Side-chain changes in a nanobody designed against acylphosphatase

The target was acylphosphatase from Actinobacillus delphinicola: MKVVRILVTGCVQGVGFRFYTKRLADQLELVGTVQNLSNGGVEIIVKGESAIVQKFIDKLPKMNPYARVEDIEVEDVIEKVVFLNFSILR

The starting design was a 122-residue nanobody: QVQLQESGGGLVQAGGSLRLSCAASGTRFKFFTRGWYRQAPGKEREFVATIGFLRNPKYADSVKGRFTISRDNAKNTVYLQMNSLKPEDTAVYYCAVKRRSISHPFKEDYYWGQGTQVTVSS

Co-folded model of the target and the binder:
Amino acid sequence: MKVVRILVTGCVQGVGFRFYTKRLADQLELVGTVQNLSNGGVEIIVKGESAIVQKFIDKLPKMNPYARVEDIEVEDVIEKVVFLNFSILR
Amino acid sequence: QVQLQESGGGLVQAGGSLRLSCAASGTRFKFFTRGWYRQAPGKEREFVATIGFLRNPKYADSVKGRFTISRDNAKNTVYLQMNSLKPEDTAVYYCAVKRRSISHPFKEDYYWGQGTQVTVSS
């Protein structure tokens, strides 16, 4: 099990990106959160099996026809966190 | 067991080239953002380059145009091609993966390799 922070940049706010992210995470049975950042990016915290998290990340730039993903940064999360579901944060 | 292993350092004349490699253990860090940092004697460790999942590189201004970061996901290895080397590039070069604290999101933390020495003589 891995917990990662994903920063997505590009034209990714105001285009339903968080909805598509939650839908994808739910389809893959992943847990975590997604939220807009004040700098125009989207932050995702996701927990799951490493291979499934990889599949999730592979799909992020392709899943939303209204978004343009320019960059994806992936960082390891230090804390052992528990999530019950995948949630959109405001 | 976290392991990042640098190689390819050495002594080179000004204007020369070196290629550094950073291998990660197994499949560890395969989709993670990978970076190069350097530390000269008496100085703090400074950013050199990063490459993310979509392979969009970022560079420090001091190396832009001379250094190229790349990744080979099949080998789980990141490279730093260093061209037009200057004496000011002399440092120990470290590869790294950034770690993030949710509770302290502005505090920087890293997995570090052991480093490889690069020495550029005039």

The site centered on a target strand running from Val69 to Val77, rich in acidic side chains, and the loop after it. Beside these lay neighboring strands carrying Lys2, Val4 and Arg5, and a helix carrying Gln54, Ile57 and Asp58. All three of the nanobody's binding loops, CDR1, CDR2 and CDR3, reached this surface.

All structures and effects on binding here were computed, and none has been tested by experiment. Residues are numbered sequentially along each chain, not by an antibody scheme. Each variant was compared with the parent sequence, meaning the best design up to that point.

1. R99M, in CDR3, was inferior by the score. Arg99 had rested against the target's Ile78. Methionine kept that contact and also reached the target's Asp76, but the binder's Asp109 lost touch with Ile78. Giving up a positive charge near such an acidic surface may have cost more than the new packing returned.

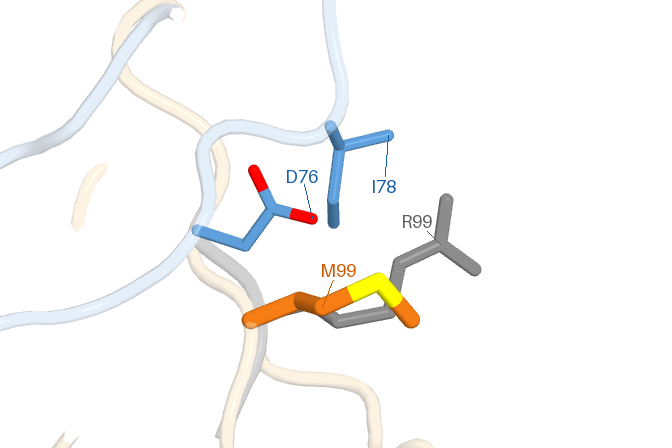
R99M beside the target's Asp76 and Ile78, with the old side chain in gray, the new one in orange and target residues in blue. In every panel, a dashed line is a polar contact in that particular model; the description keeps to bonds found in a majority of the models.

2. T33N, in CDR1, was expected to reduce affinity. Thr33 had hydrogen-bonded to the target's Glu73 and to the backbone of Val74. Asparagine preserved the Val74 bonds but merely leaned against Glu73. Backbone pairing also disappeared between the binder's Phe53 and the target's Ile72, and between the binder's Lys98 and the target's Asp76, suggesting that the longer side chain disturbed the fit along the strand.

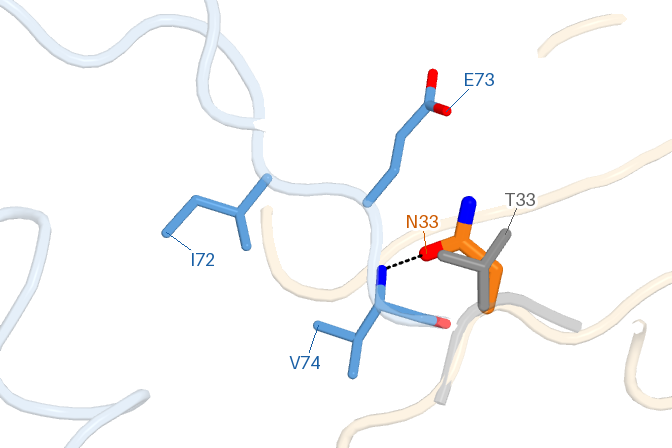
T33N with the target's Ile72, Glu73 and Val74.

3. With S103E, in CDR3, the design was far inferior by the score. Ser103 had hydrogen-bonded to the target's Glu79 through both backbone and side chain. Glutamate found no lasting contact, and the binder shifted on the target. Replacing a small hydrogen-bond donor with an acid next to another acid probably caused repulsion.

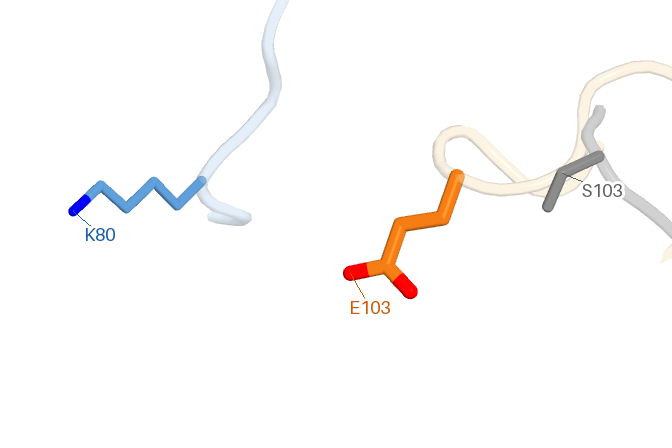
S103E near the target's Lys80, with the old binder laid onto the new pose.

4. L54Y, in CDR2, was expected to reduce affinity sharply. Leu54 had nestled against the target's Asp71 and Ile72. The variant was modeled in a different orientation, with tyrosine lying against the target's Arg5 and hydrogen-bonding to Glu43. These contacts came in place of the original arrangement, which may have had no room for the ring.

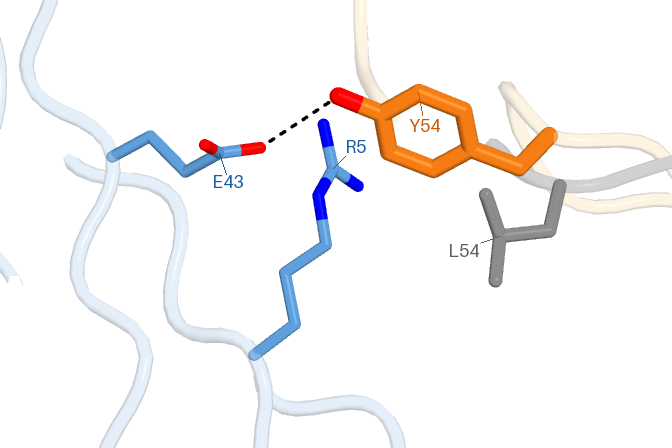
L54Y with the target's Arg5 and Glu43, the old binder laid onto the new pose.

5. The CDR1 change F32L was much inferior by the score. Phe32 had spread across the target's Val4, Val74, Glu75 and Asp76. With leucine, no reliable binding arrangement emerged, so there were no new contacts to read. Hydrophobic character alone seemed insufficient where a broad, flat ring had been.

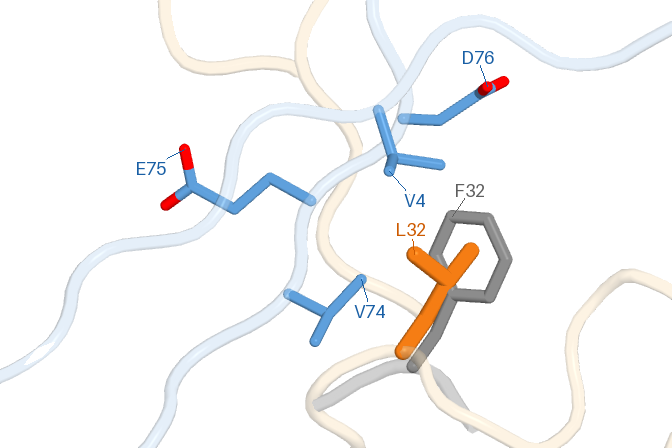
F32L laid onto the earlier design's pose, with the target's Val4, Val74, Glu75 and Asp76.

6. A large drop in affinity was predicted for K98L, in CDR3. Lys98 had lain along the target's Glu75 and paired its backbone with Asp76. The leucine variant could not be placed on the target with confidence. A long, flexible, positive side chain plausibly suited these acidic neighbors better than a branched, uncharged one.

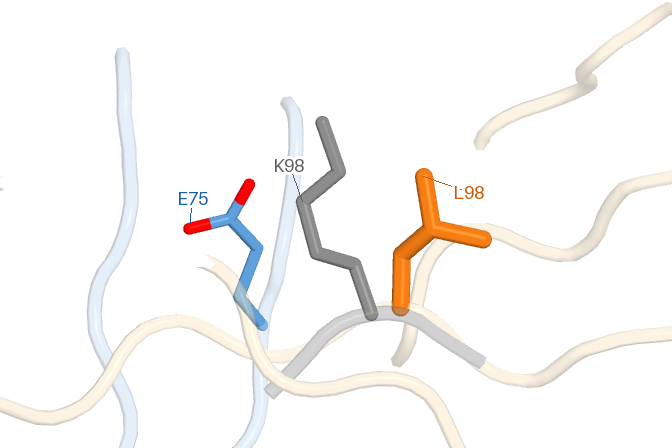
K98L laid onto the earlier design's pose, beside the target's Glu75.

7. F32D, in CDR1, was far inferior by the score. As with leucine, the modeled placement was too uncertain to interpret. Aspartate removed the ring that had covered the target's Val4 and Val74, and it would also have brought a negative charge close to Glu75 and Asp76.

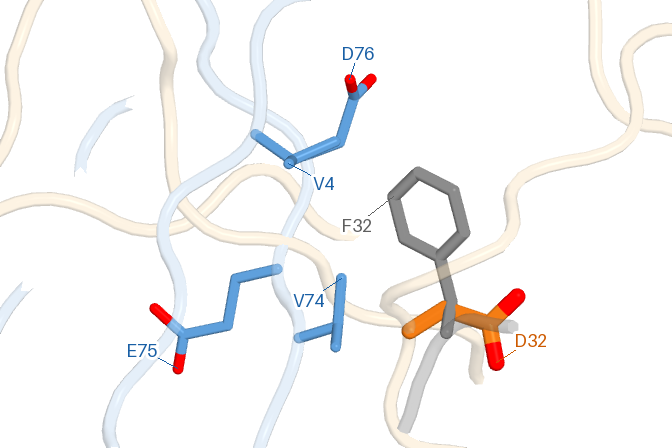
F32D laid onto the earlier design's pose, with the target's Val4, Val74, Glu75 and Asp76.

8. G52D, in CDR2, was expected to reduce affinity greatly. Gly52 had only grazed the target's Ile72, and the aspartate variant yielded no dependable complex. Glycine may have mattered for the space it left or the loop shape it allowed. An acid would also have been unwelcome near the target's Asp71 and Glu73.

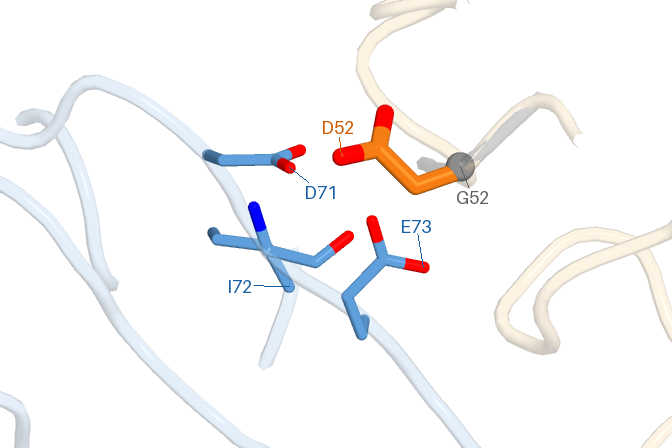
G52D laid onto the earlier design's pose, with the target's Asp71, Ile72 and Glu73.

9. F31Y, in CDR1, was superior by the score. Phe31 had sat against the target's Val53, Gln54, Ile57 and Val74. Tyrosine stayed on Gln54 and Ile57 but traded the valines for Asp58, to which it hydrogen-bonded. The added hydroxyl apparently let an aromatic side chain use a polar partner on the helix. In CDR3, Lys98 gained a salt bridge to the target's Glu73 and Arg99 reached Asp76, while Asp109 left Ile78. This variant became the parent sequence.

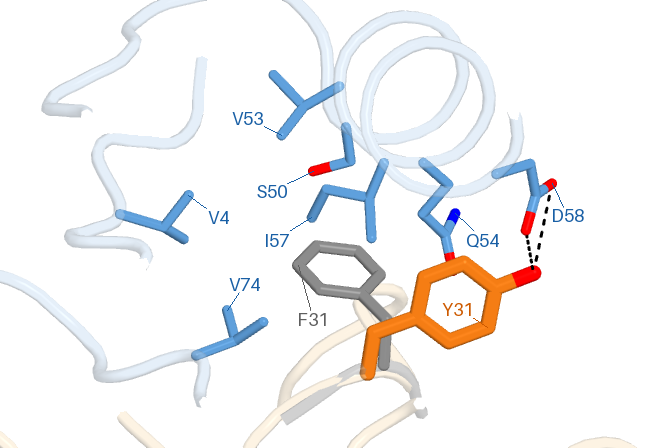
F31Y with the target's Val4, Ser50, Val53, Gln54, Ile57, Asp58 and Val74.

10. Y111V, in CDR3, was expected to reduce affinity. Tyr111 had both packed against and hydrogen-bonded to the target's Asp76, whereas valine, short and without a hydroxyl, made no persistent contact. The binder's Lys98 also lost its hold on the target's Glu73, Glu75 and Asp76. New contacts from the binder's Arg28 to Gln54 and from its Asp109 to Ile78 evidently did not compensate.

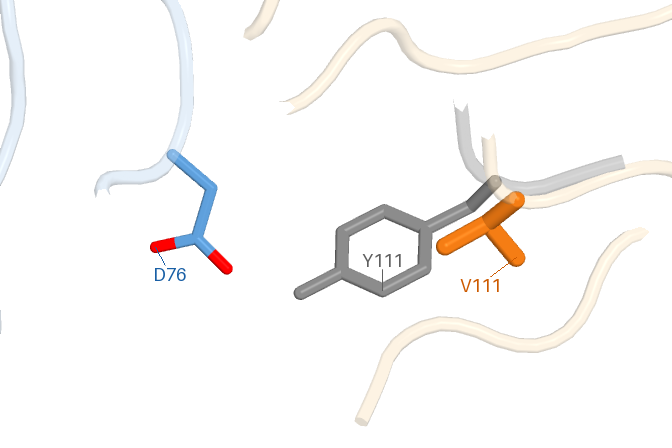
Y111V beside the target's Asp76.

11. F32N, in CDR1, proved far inferior by the score. In this parent, Phe32 had covered the target's Lys2, Val74, Glu75 and Asp76. Asparagine offered only a hydrogen bond to Asp76, with which the binder's Arg28 also formed a salt bridge. Meanwhile, the binder's Phe29 came away from the target's Lys2, Val4 and Val53. Taken with leucine and aspartate, this suggested that the ring at position 32 was needed for its size and shape, perhaps also to support the loop.

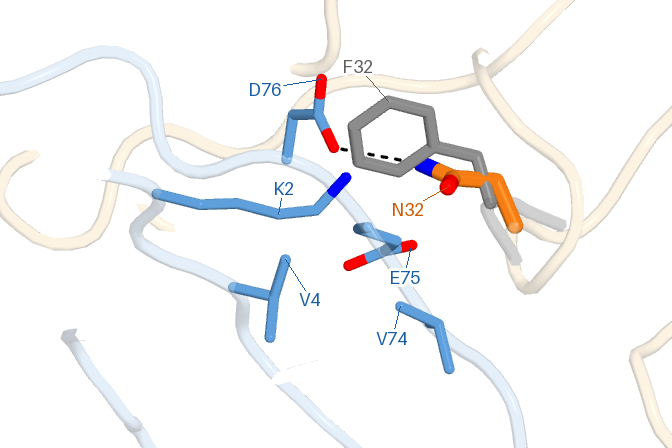
F32N with the target's Lys2, Val4, Val74, Glu75 and Asp76.

12. R100S, in CDR3, was expected to reduce affinity by a wide margin. Arg100 had formed a salt bridge with the target's Glu75 and packed against both Glu75 and Arg5, despite sharing Arg5's positive charge. Serine still touched and hydrogen-bonded to Glu75, and the backbone remained paired with the target's Asp76 and Ile78. Relieving the charge clash was apparently not enough when the salt bridge and the packing on Arg5 went with it.

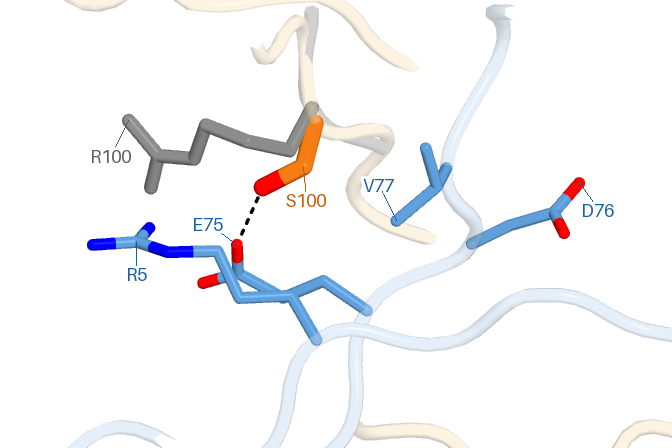
R100S with the target's Arg5, Glu75, Asp76 and Val77.

13. The CDR1 change R28S was far inferior by the score. Arg28 had only brushed the target's Gln54, and serine had no consistent partner, so direct contacts explained little. The effect may have passed through the neighboring Phe29, which lost its packing on the target's Lys2, Val4 and Val53. Smaller gains appeared where the binder's Phe32 met Val4 and its Asp109 met Ile78.

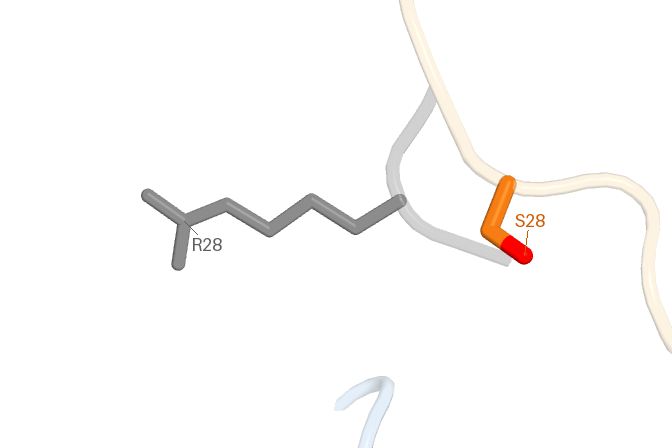
R28S, with no target residue close enough to be drawn.

14. For T33A, in CDR1, a steep reduction in affinity was expected. Thr33 had been hydrogen-bonded to the backbone of the target's Val74, which alanine scarcely touched. The binder's Tyr31 gained contact with Val74, but its Phe29, Phe32 and Phe53 lost the target's Val4, Lys2 and Asp58, respectively. Since asparagine had also fallen short, threonine seemed to supply both the polar group and the compact shape this spot required.

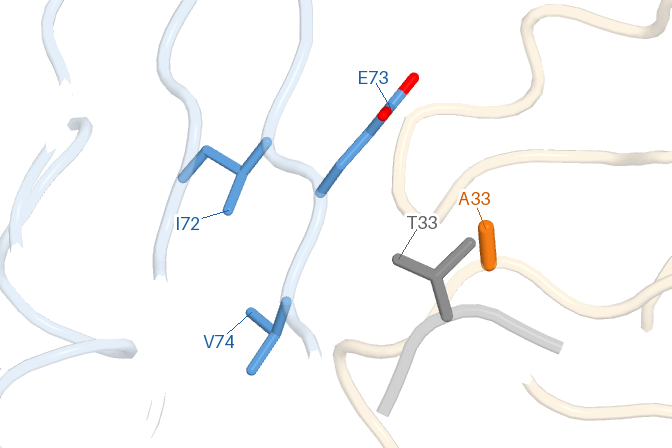
T33A with the target's Ile72, Glu73 and Val74.

15. R100Y, in CDR3, was expected to enhance affinity. Tyrosine gave up arginine's salt bridge to the target's Glu75 but kept the packing on Arg5 and the backbone pairing with Asp76 and Ile78. Unlike serine, it removed the like charge while still reaching Arg5, and an aromatic ring is a good partner for an arginine side chain, which probably explained the difference. The binder's Phe32 and Ser101 gained packing on the target's Val4 and Ile78, respectively, while Lys98 lost its salt bridge to Glu73 and Arg99 left Asp76. The change was carried forward alongside F31Y.

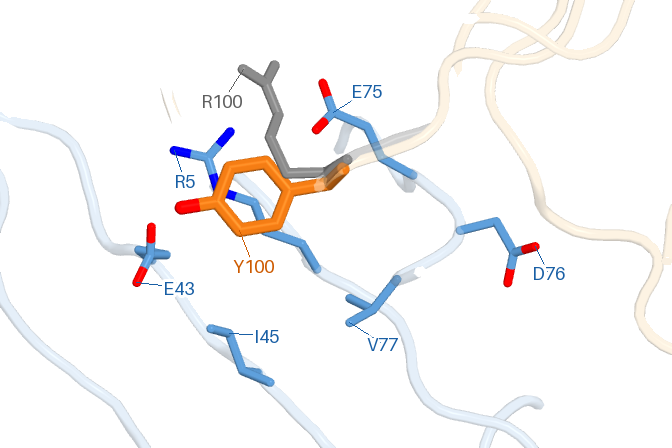
R100Y with the target's Arg5, Glu43, Ile45, Glu75, Asp76 and Val77.

16. R28H, in CDR1, was inferior by the score, and the parent sequence stood. Histidine exchanged arginine's glancing contact with the target's Gln54 for an equally faint one with Lys2. The binder's Lys30 lost its backbone hydrogen bond to Gln54, and its Phe32 lost contact with Lys2. As with serine, the losses fell on nearby residues, hinting that Arg28 helped position CDR1.

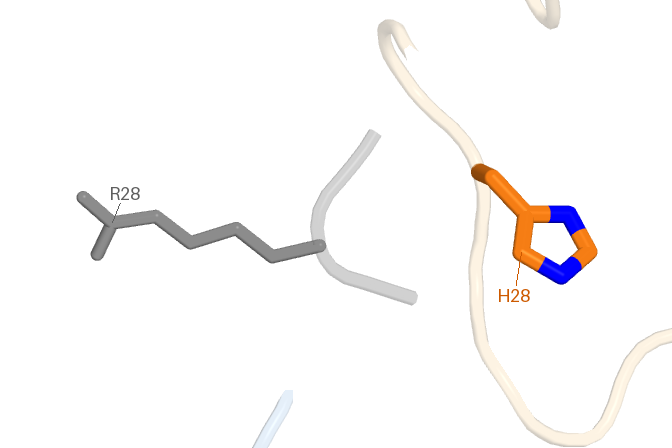
R28H, with the old binder laid onto the new pose and no target residue close enough to be drawn.

The best design overall was F31Y/R100Y, far superior to the start by the score and with a confidently predicted interface: QVQLQESGGGLVQAGGSLRLSCAASGTRFKYFTRGWYRQAPGKEREFVATIGFLRNPKYADSVKGRFTISRDNAKNTVYLQMNSLKPEDTAVYYCAVKRYSISHPFKEDYYWGQGTQVTVSS

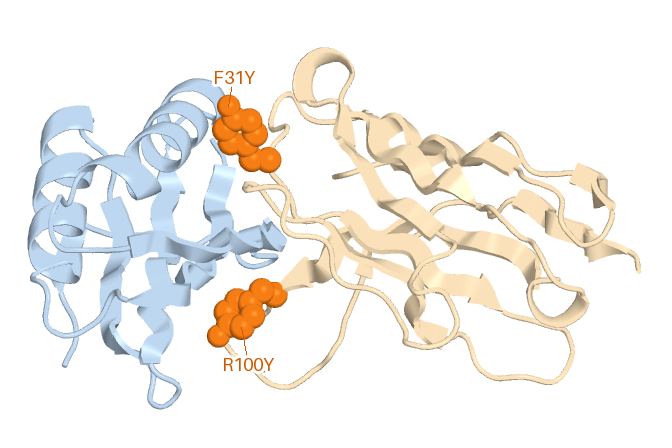
The whole final complex, with the target in pale blue, the binder in pale orange and the side chains that differ from the start as orange spheres.

For this target, the predictions favored a binder that followed the exposed strand and its adjoining loop with backbone hydrogen bonds: Phe53 to the target's Ile72, Thr33 to Val74, Lys98 to Asp76, and Tyr100 to Asp76 and Ile78. Aromatic side chains carried much of the packing. The binder's Phe29 and Phe32 covered the patch around the target's Val4 and Val74, while tyrosine suited positions with a charged partner: 31 facing Asp58, 100 facing Arg5 and 111 facing Asp76.

The predictions also favored keeping the binder's Gly52, Thr33 and Ser103 small, with a hydroxyl on the last two, and retaining leucine at 54 and the long, positive side chains at 28, 98 and 99. They argued against adding acids near the target's acidic stretch from Asp71 to Glu79, shrinking the side chains at binder positions 32, 100 or 111, or assuming that a residue with little direct contact was free to change.